# Side-chain swaps in a minibinder against a ribosomal subunit interface protein

The starting design is a helical minibinder of 92 residues that rests against helices of its target, a ribosomal subunit interface protein from the DPANN group.

Target sequence: MEPIQIIGMDKIENDVDRETVNKIVNIYYEKIQRSLKNITNVTLHVKSHSKGGKAKKWDLRVKVIAPTKVFEAQESDWELARTLHRVFKNIEREIEHYFKD

Starting design: DALAEYRRVIERIEDRYGDEREEARRLFRNALALVFAASDDDEGDRYLDEVVERLAASDSDELIEELGERAPGVLEAAVEIAEDLEEDLLRQ

Structure prediction before any mutation:
């Protein structure tokens, strides 16, 4: 099983956006791995929803599987980089909360 | 000067791709997202939201100048990342 999986990358047509997604996911994987201090799998699901066939809304889901806990977050927005930032920040907050309890 | 480097990167993209003003703004937004992904600074959420909103408006130059004054380290890091993304774009 690969530690990082990105499903739906083909929904992202812009080359700069695809490269950005790859870089951001790898950065967050390293941060998540450090905070969980365990073998971790990170999956990003990329979906887009066309409304009337003109504008796209991004629907991003992140799932982090650790030995004893699964963390999940979902965000939707019209701007891909902002959606990606938000969904991973939510995951980090869930992890932080988990350890403070 | 990080502002001068940002403008230079934007101009190169615009020259290469024609009407790429929007792609240049996309490049910078993506670079900022990467800066904030690499940091633990919660203030980054606010700056990213502000940048997205203001870059969609016509006052993006004022925003970039403001970032250079308020958070020069963030702007410098974003320019560096934008150059890396630009290199990947040109390689295709």
């Amino acid at each position: 099983m690969e530690p990082i999986q990105i499903i739906g990358m083909d929904k992202i047509e812009n080359d700069v956006d695809r490269e950005t997604v790859n870089k951001i996911v790898n950065i967050y994987y390293e941060k998540i791995q450090r905070s969980l201090k365990n073998i971790t799998n990170v999956t990003l699901h990329v979906k887009s929803h066309s409304k009337g066939g003109k504008a796209k809304k991004w629907d991003l889901r992140v799932k982090v599987i650790a030995p004893t806990k699964v963390f999940e977050a979902q965000e939707s927005d019209w701007e891909l980089a902002r959606t990606l930032h938000r969904v991973f920040k939510n995951i980090e907050r869930e992890i932080e909360h988990y350890f403070k309890d | 000067d990080a502002l001068a480097e940002y403008r230079r990167v934007i101009e190169r993209i615009e020259d290469r791709y024609g009407d790429e003003r929007e792609e240049a703004r996309r490049l910078f937004r993506n670079a900022l997202a990467l800066v904030f992904a690499a940091s633990d600074d919660d203030e980054g959420d606010r700056y990213l939201d502000e940048v997205v909103e203001r870059l969609a408006a016509s006052d993006s130059d004022e925003l970039i100048e403001e970032l250079g004054e308020r958070a020069p380290g963030v702007l410098e890091a974003a320019v560096e990342i934008a150059e890396d993304l630009e290199e990947d774009l040109l390689r295709q």

Binder helix 2 runs along the target, with Arg26 pairing with target Asp17, Asn30 hydrogen-bonding to target Asp17 and Thr20, and Leu34 and Ala37 supplying nonpolar contact. Helix 3 faces target Arg82, His85 and Arg86, while helix 5 reaches the stretch around target Val16 and Glu19.

Every structure and binding effect described here is computed rather than measured. Each round makes swaps in the working design, the best binder so far. Residues belong to the binder unless marked as the target's.

## Round 1

Q: Would p.Asn30Ala be considered an affinity-maturing change?

A: No, it sharply erodes predicted affinity. Asn30 sits against target Thr20 and hydrogen-bonds to both it and target Asp17. Alanine's methyl group cannot make those bonds, and the variant has no reliably placed complex, which suggests that the amide anchors helix 2. Asn30 stays.

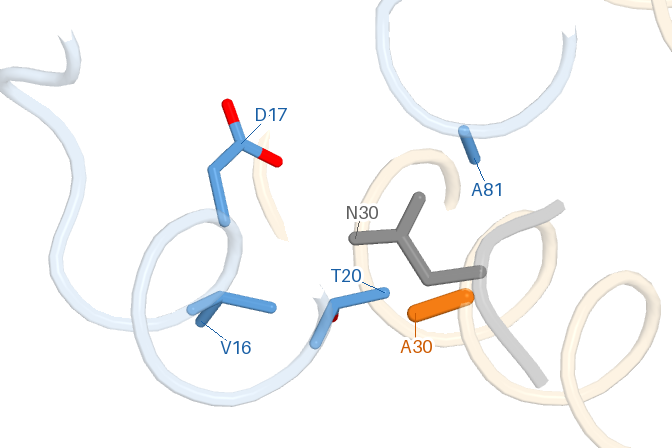
Close-up of p.Asn30Ala, with the old side chain gray, the new one orange, and target Val16, Asp17, Thr20 and Ala81 blue. The close-ups each come from a single predicted structure, whose polar contacts are dashed; the text goes by what most predictions agree on, which may be fewer bonds.

## Round 2

Q: Which direction does binding move with p.Arg26Trp + p.Asp49Ser?

A: Steeply downward, in the prediction. Arg26 forms a salt bridge with target Asp17, and Asp49 forms one with target Arg86. Both replacements are uncharged, and the variant's position on the target becomes uncertain. Lost charge pairing is a likely cause, though neither swap can be singled out. Both are dropped.

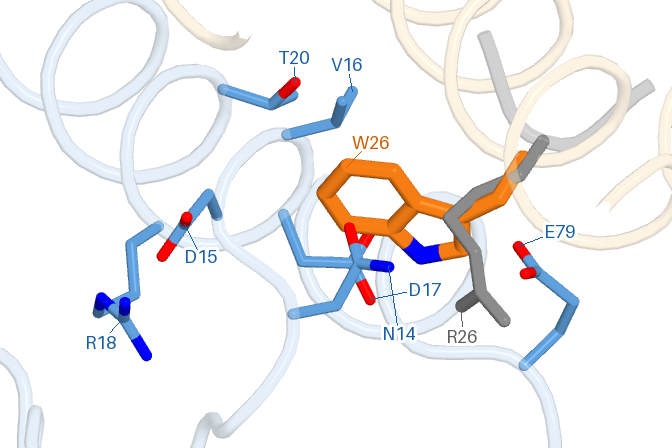
The p.Arg26Trp swap, with the variant laid onto the earlier pose, beside target Asn14, Asp15, Val16, Asp17, Arg18, Thr20 and Glu79.

## Round 3

Q: Does the p.Glu23Lys + p.Asp49Asn variant gain or lose affinity compared with the working design?

A: It loses predicted affinity. Glu23 hydrogen-bonds to target Asn14, and lysine reverses its charge. Asparagine keeps the shape of Asp49 but lacks the charge that suits target Arg86. Either change could matter, and no dependable binding arrangement emerges to inspect. The starting design remains in use.

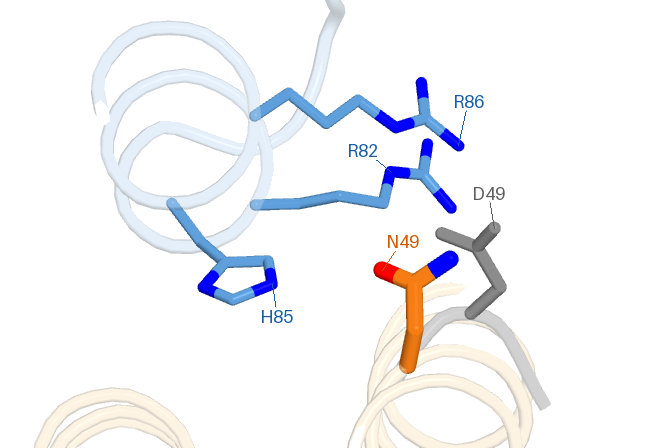
The p.Asp49Asn swap with target Arg82, His85 and Arg86.

## Round 4

Q: Does p.Leu34Ile + p.Leu48Tyr reduce the binder's affinity for the target?

A: No, it raises the computed affinity. Ile34 in helix 2 meets target Thr20, Lys23 and Ile24 as leucine does, and Tyr48 in helix 3 keeps the contact with target His85. Nearby, Asp45 trades its hydrogen bond to target His85 for a salt bridge with target Lys89, and Val52 leaves target Glu79. An aromatic ring may suit the histidine, or isoleucine's branching may fit its patch better, but the credit cannot be divided. Both swaps enter the working design.

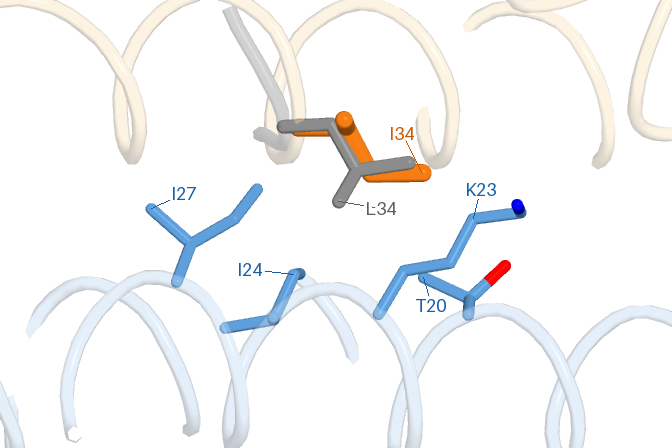
The p.Leu34Ile swap with target Thr20, Lys23, Ile24 and Ile27.

## Round 5

Q: In the computational model, does p.Glu53Asp tighten or loosen the complex?

A: Neither; the modelled affinity is about the same. The shorter acid in helix 3 still pairs with target Arg82, so either length seems adequate. Tyr48 gains contact with target Arg82, and Val52 with target Glu79, without evident benefit. The working design keeps Glu53.

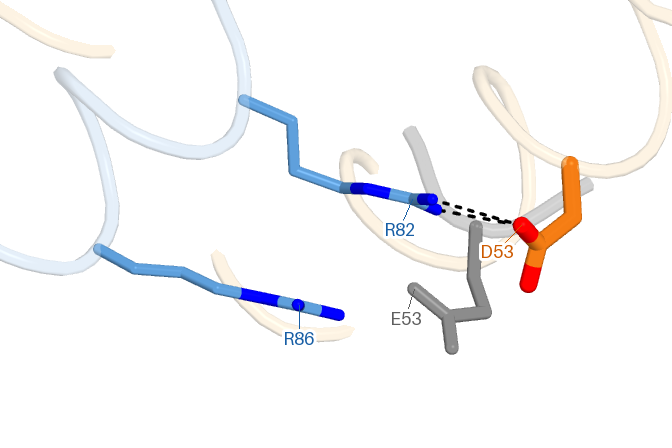
The p.Glu53Asp swap with target Arg82 and Arg86.

## Round 6

Q: Would p.Leu75Phe count as an affinity-maturing change?

A: Yes, it is predicted to mature affinity. Neither side chain at this helix 5 position makes lasting contact with the target. Elsewhere, Ala33 settles against target Ala81, while Asp42 comes near the like-charged target Glu96. The larger ring may adjust how the binder's own helices pack, but the contacts offer no direct explanation. Phe75 is carried forward.

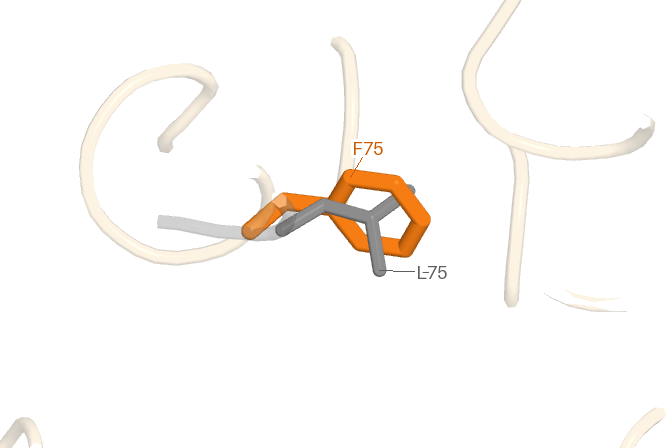
The p.Leu75Phe swap, with no target residue near enough to draw.

## Round 7

Q: Which way does binding move with p.Ser58Gly?

A: Nowhere; predicted binding stays roughly flat. This loop position does not engage the target with either residue. Asp42 moves away from target Glu96, and Asp45 loses a salt bridge with target Arg93, so a lost repulsion may offset a lost attraction. Ser58 stays.

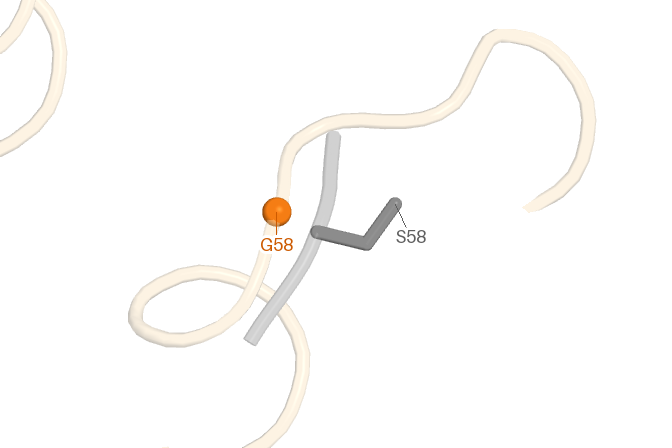
The p.Ser58Gly swap, with no target residue within drawing range.

## Round 8

Q: Compared with the working design, does the p.Ala56Asn variant gain or lose affinity?

A: It loses a great deal of predicted affinity. Ala56 in helix 3 only grazes target Glu79, whereas asparagine hydrogen-bonds to it, and Asp42 also withdraws from target Glu96. These apparently helpful changes do not explain the loss. Asparagine is a poorer helix former than alanine and costs more to strip of water, which might outweigh the new bond. The swap is dropped.

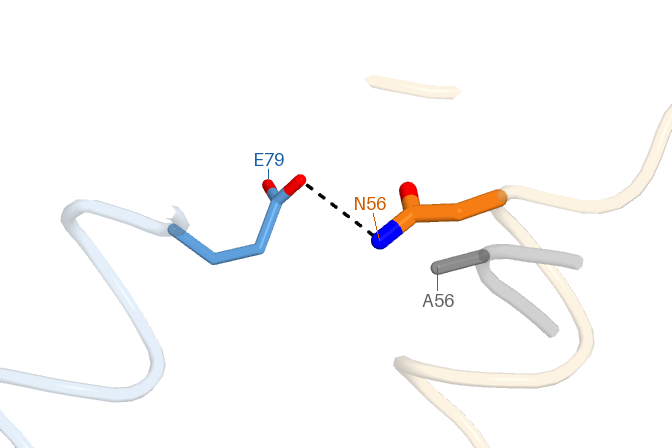
The p.Ala56Asn swap with target Glu79.

## Round 9

Q: Does p.Phe36Tyr + p.Ala56Leu + p.Asp88Ser reduce affinity for the target?

A: No, predicted affinity rises. Asp88 in helix 5 pairs with target Lys23 but lies close to the negative target Glu19. Serine gives up the salt bridge and replaces that repulsion with a hydrogen bond. Tyr36, like phenylalanine, just brushes target Tyr28, His85 and Lys89. Leu56, nonpolar and comfortable in a helix, lightly meets target Glu79 and Arg82. Charge relief is a plausible contributor, although no swap is tested alone. All three are kept.

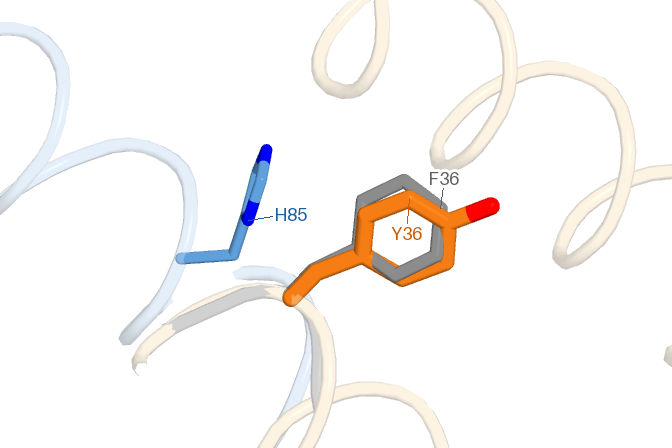
The p.Phe36Tyr swap with target His85.

## Round 10

Q: In the model, does p.Tyr48Trp tighten or loosen the complex?

A: It loosens the modelled complex greatly. Tyr48 lies against target Arg82 and His85, whereas tryptophan holds no consistent contact with the target. The double ring is probably too bulky to sit in the same place. A hydrogen bond from Glu23 to target Asn14 and closer contact between Tyr36 and target His85 do not compensate. Tyr48 stays.

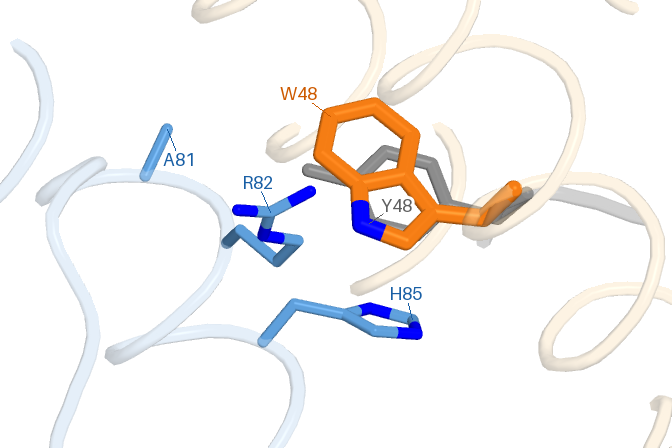
The p.Tyr48Trp swap with target Ala81, Arg82 and His85.

## Round 11

Q: Would p.Tyr17Glu be considered affinity-maturing?

A: No, it severely erodes computed affinity. Tyr17, in a loop, skims target Val16, and glutamate loses that touch. Leu27 also parts from target Val16, although Glu23 gains a hydrogen bond to target Asn14. The ring may support a nonpolar patch around the valine that a charged group disturbs. Tyr17 is retained.

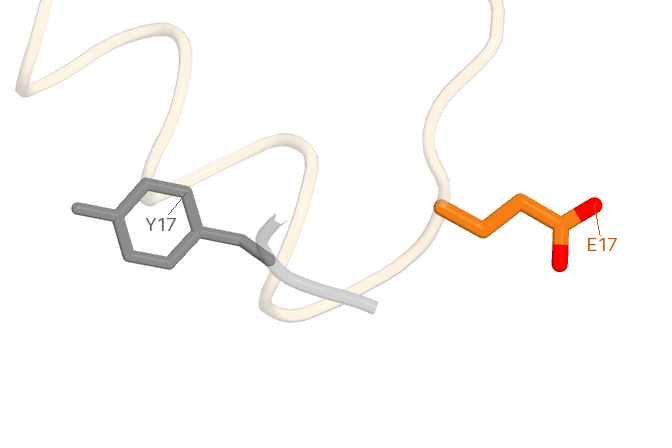
The p.Tyr17Glu swap, with the old binder laid onto the new pose and no target residue close enough to draw.

## Round 12

Q: Which direction does binding move with p.Ala33Val + p.Val52Ile + p.Leu89Arg?

A: Far downward, as modelled. Val33 adds target Ile24 to its contact with target Ala81, and Arg89 still meets target Val16, but Ile52 loses valine's hold on target Arg82. Tyr48 separates from target Arg82 and His85, and Asp49 exchanges its salt bridge with target Arg86 for a hydrogen bond to target His85. Although Tyr36 moves onto target His85 and Lys89, the pattern suggests that added bulk unseats helix 3. None of the swaps is kept.

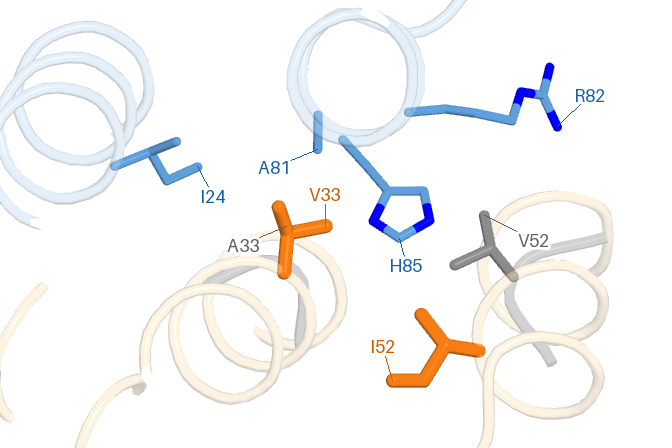
The p.Ala33Val + p.Val52Ile swaps with target Ile24, Ala81, Arg82 and His85.

## Round 13

Q: Does the p.Val35Ala + p.Glu53Asp + p.Ala71Glu variant gain or lose affinity?

A: It gains predicted affinity. Asp53 preserves the salt bridge with target Arg82, while positions 35 in helix 2 and 71 in a loop have no regular target partner before or after. Arg26 gains a hydrogen bond to target Asn14, and Asp49 a backbone hydrogen bond with target Arg82. Since p.Glu53Asp alone is neutral in round 5, the gain may come indirectly from the other swaps or from the combination. All three join the working design.

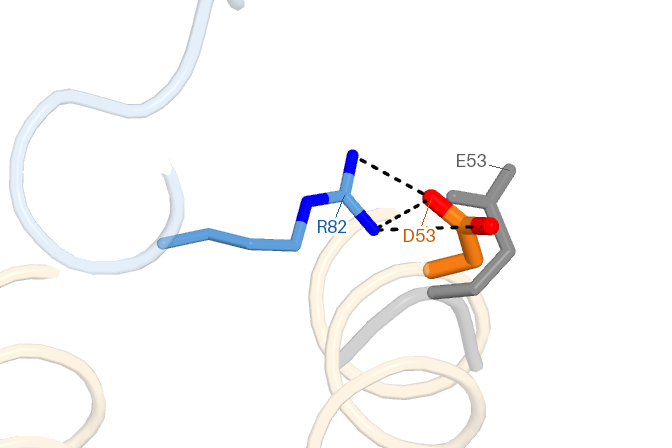
The p.Glu53Asp swap with target Arg82.

## Round 14

Q: Does p.Tyr17Phe reduce the binder's affinity?

A: No, it leaves expected affinity about as it is. The faint contact with target Val16 fades without apparent cost. Read alongside round 11, this suggests that an uncharged ring matters here and its hydroxyl is dispensable. The working design keeps Tyr17.

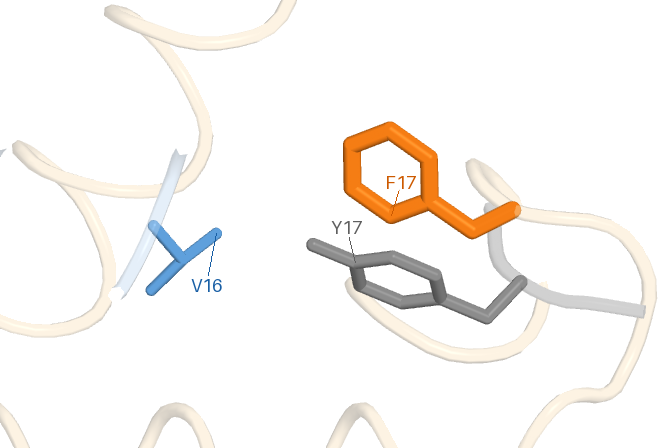
The p.Tyr17Phe swap with target Val16.

## Round 15

Q: Does p.Asn30His + p.Ala33Met + p.Ile34Gln tighten or loosen the modelled complex?

A: It is predicted to loosen the complex greatly. His30 touches target Thr20 and Ala81 but lacks asparagine's hydrogen bonds. Gln34 keeps target Lys23 and Ile24 while losing target Thr20, and Met33 spreads beyond target Ala81 to target Ile24, Leu84 and His85. Meanwhile Arg26, Ala37 and Tyr48 lose their links to target Asn14, Ile27 and Arg82, respectively. The missing Asn30 bonds echo round 1, though crowding or added polarity could also contribute. All three swaps are discarded.

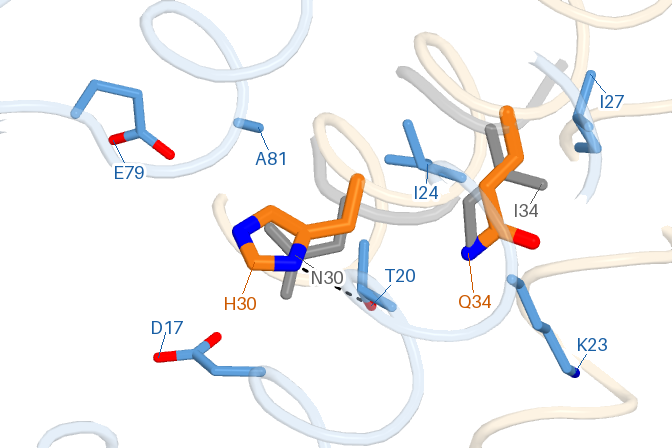
The p.Asn30His + p.Ile34Gln swaps with target Asp17, Thr20, Lys23, Ile24, Ile27, Glu79 and Ala81.

## Round 16

Q: Would p.Ala33Leu + p.Asp40Tyr + p.Leu56Arg be an affinity-maturing change?

A: No, it erodes predicted affinity heavily. Leu33 reaches beyond target Ala81 to target Arg82 and His85, with a backbone hydrogen bond to the latter. Arg56 gains a salt bridge with target Glu79, and loop residue Tyr40, like aspartate, hardly meets target Lys31. However, Ala38, Ser39 and Asp45 lose contacts with target Ile27, Lys31 and His85, respectively. Larger side chains may win local contacts while propping open the neighbouring interface. The working design is unchanged.

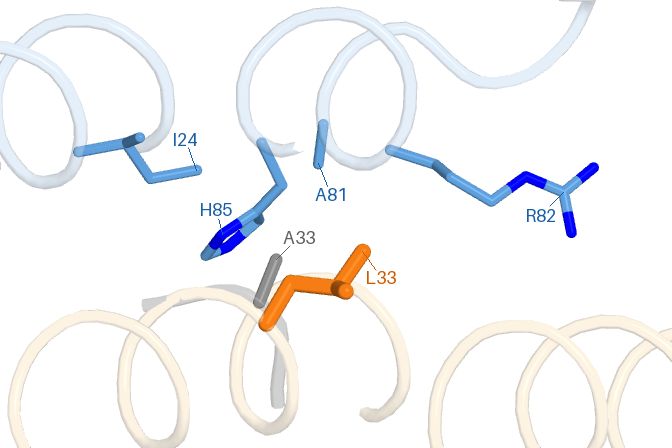
The p.Ala33Leu swap with target Ile24, Ala81, Arg82 and His85.

## Round 17

Q: Which way does binding move with p.Arg26Gln + p.Ala33Gln + p.Gln92Lys?

A: Predicted binding moves sharply downward. Gln26 loses arginine's salt bridge with target Asp17 and its hydrogen bond to target Asn14. Gln33 still meets target Ala81, but Lys92 at the chain's end gives up contact with target Asp15. Arg29 and Asp45 also let go of target Glu79 and His85, respectively, while Leu89 gains target Glu19. Lost charge pairs and bulk at position 33 are both plausible causes. No swap is kept.

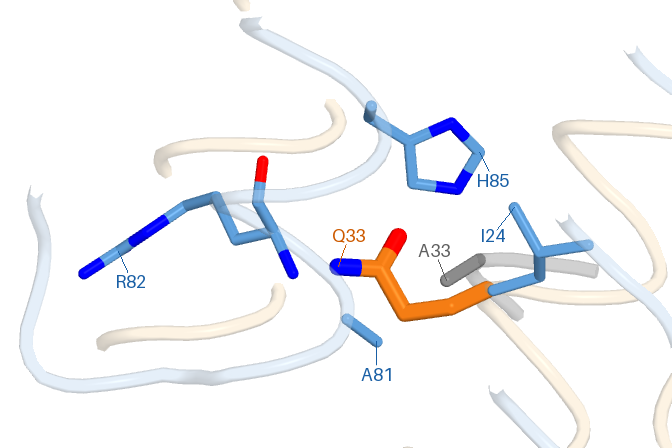
The p.Ala33Gln swap with target Ile24, Ala81, Arg82 and His85.

## Round 18

Q: Does the p.Ile34Thr + p.Tyr48Lys + p.Asp49Trp variant gain or lose affinity?

A: It suffers a large loss of predicted affinity. No trustworthy placement emerges, so any explanation rests on the old contacts. Threonine offers less nonpolar surface to target Thr20, Lys23 and Ile24. Lysine would put positive charge beside target Arg82, and tryptophan removes the acid that pairs with target Arg86. Any of these could hurt, and all are dropped.

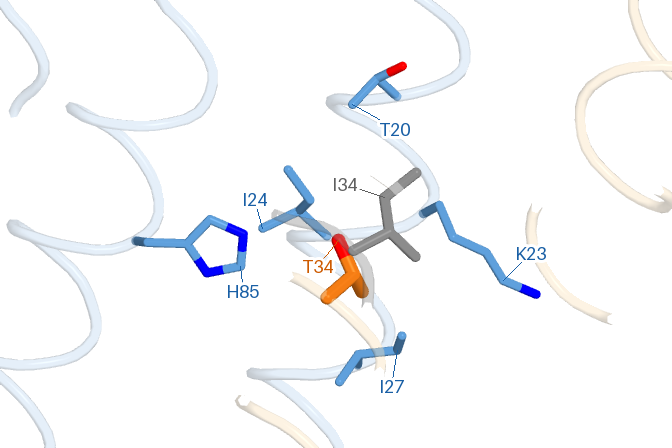
The p.Ile34Thr swap with target Thr20, Lys23, Ile24, Ile27 and His85.

## The resulting design

The best design is that of round 13, carrying p.Leu34Ile + p.Val35Ala + p.Phe36Tyr + p.Leu48Tyr + p.Glu53Asp + p.Ala56Leu + p.Ala71Glu + p.Leu75Phe + p.Asp88Ser. It is predicted to bind far better than the start, and its interface is modelled with confidence.

Final sequence: DALAEYRRVIERIEDRYGDEREEARRLFRNALAIAYAASDDDEGDRYYDEVVDRLLASDSDELIEELGEREPGVFEAAVEIAEDLEESLLRQ

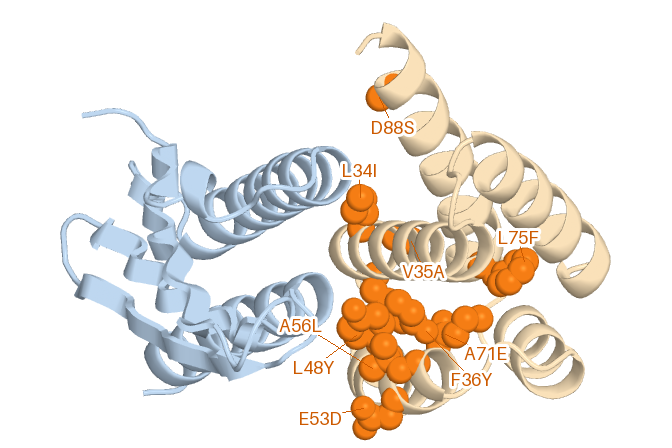
The whole final complex, with the target pale blue, the binder pale orange, and side chains that differ from the start as orange spheres.

## What this target wants from a binder

On helix 2, the predictions favor polar anchors followed by compact nonpolar side chains. Asn30, bonded to target Asp17 and Thr20, has the clearest support, while Arg26 and Arg29 pair with target Asp17 and Glu79. Ala33 fits against target Ala81, and Ile34, Ala37 and Ala38 cover the target helix from Thr20 to Tyr28.

On helix 3, they favor acids facing the target's basic residues: Asp45 for target Lys89, Asp49 for target Arg86, and either acid at position 53 for target Arg82. Among these, Tyr48 lays a single ring against target Arg82 and His85, with Val52 alongside. At the edge, the favored design has Leu27 and Leu89 around target Val16, an aromatic residue at position 17, and neutral Ser88 near target Glu19. Positions outside the interface can also help, as Phe75 shows.

The predictions disfavor removing the Asn30 amide, or placing tryptophan at 48, glutamate at 17 or asparagine at 56. Every variant that enlarges Ala33, makes position 34 polar, or removes the charge of Arg26 or Asp49 also fares worse, although those swaps always come with others. In these models, a new local contact seldom repays the disturbance of established ones.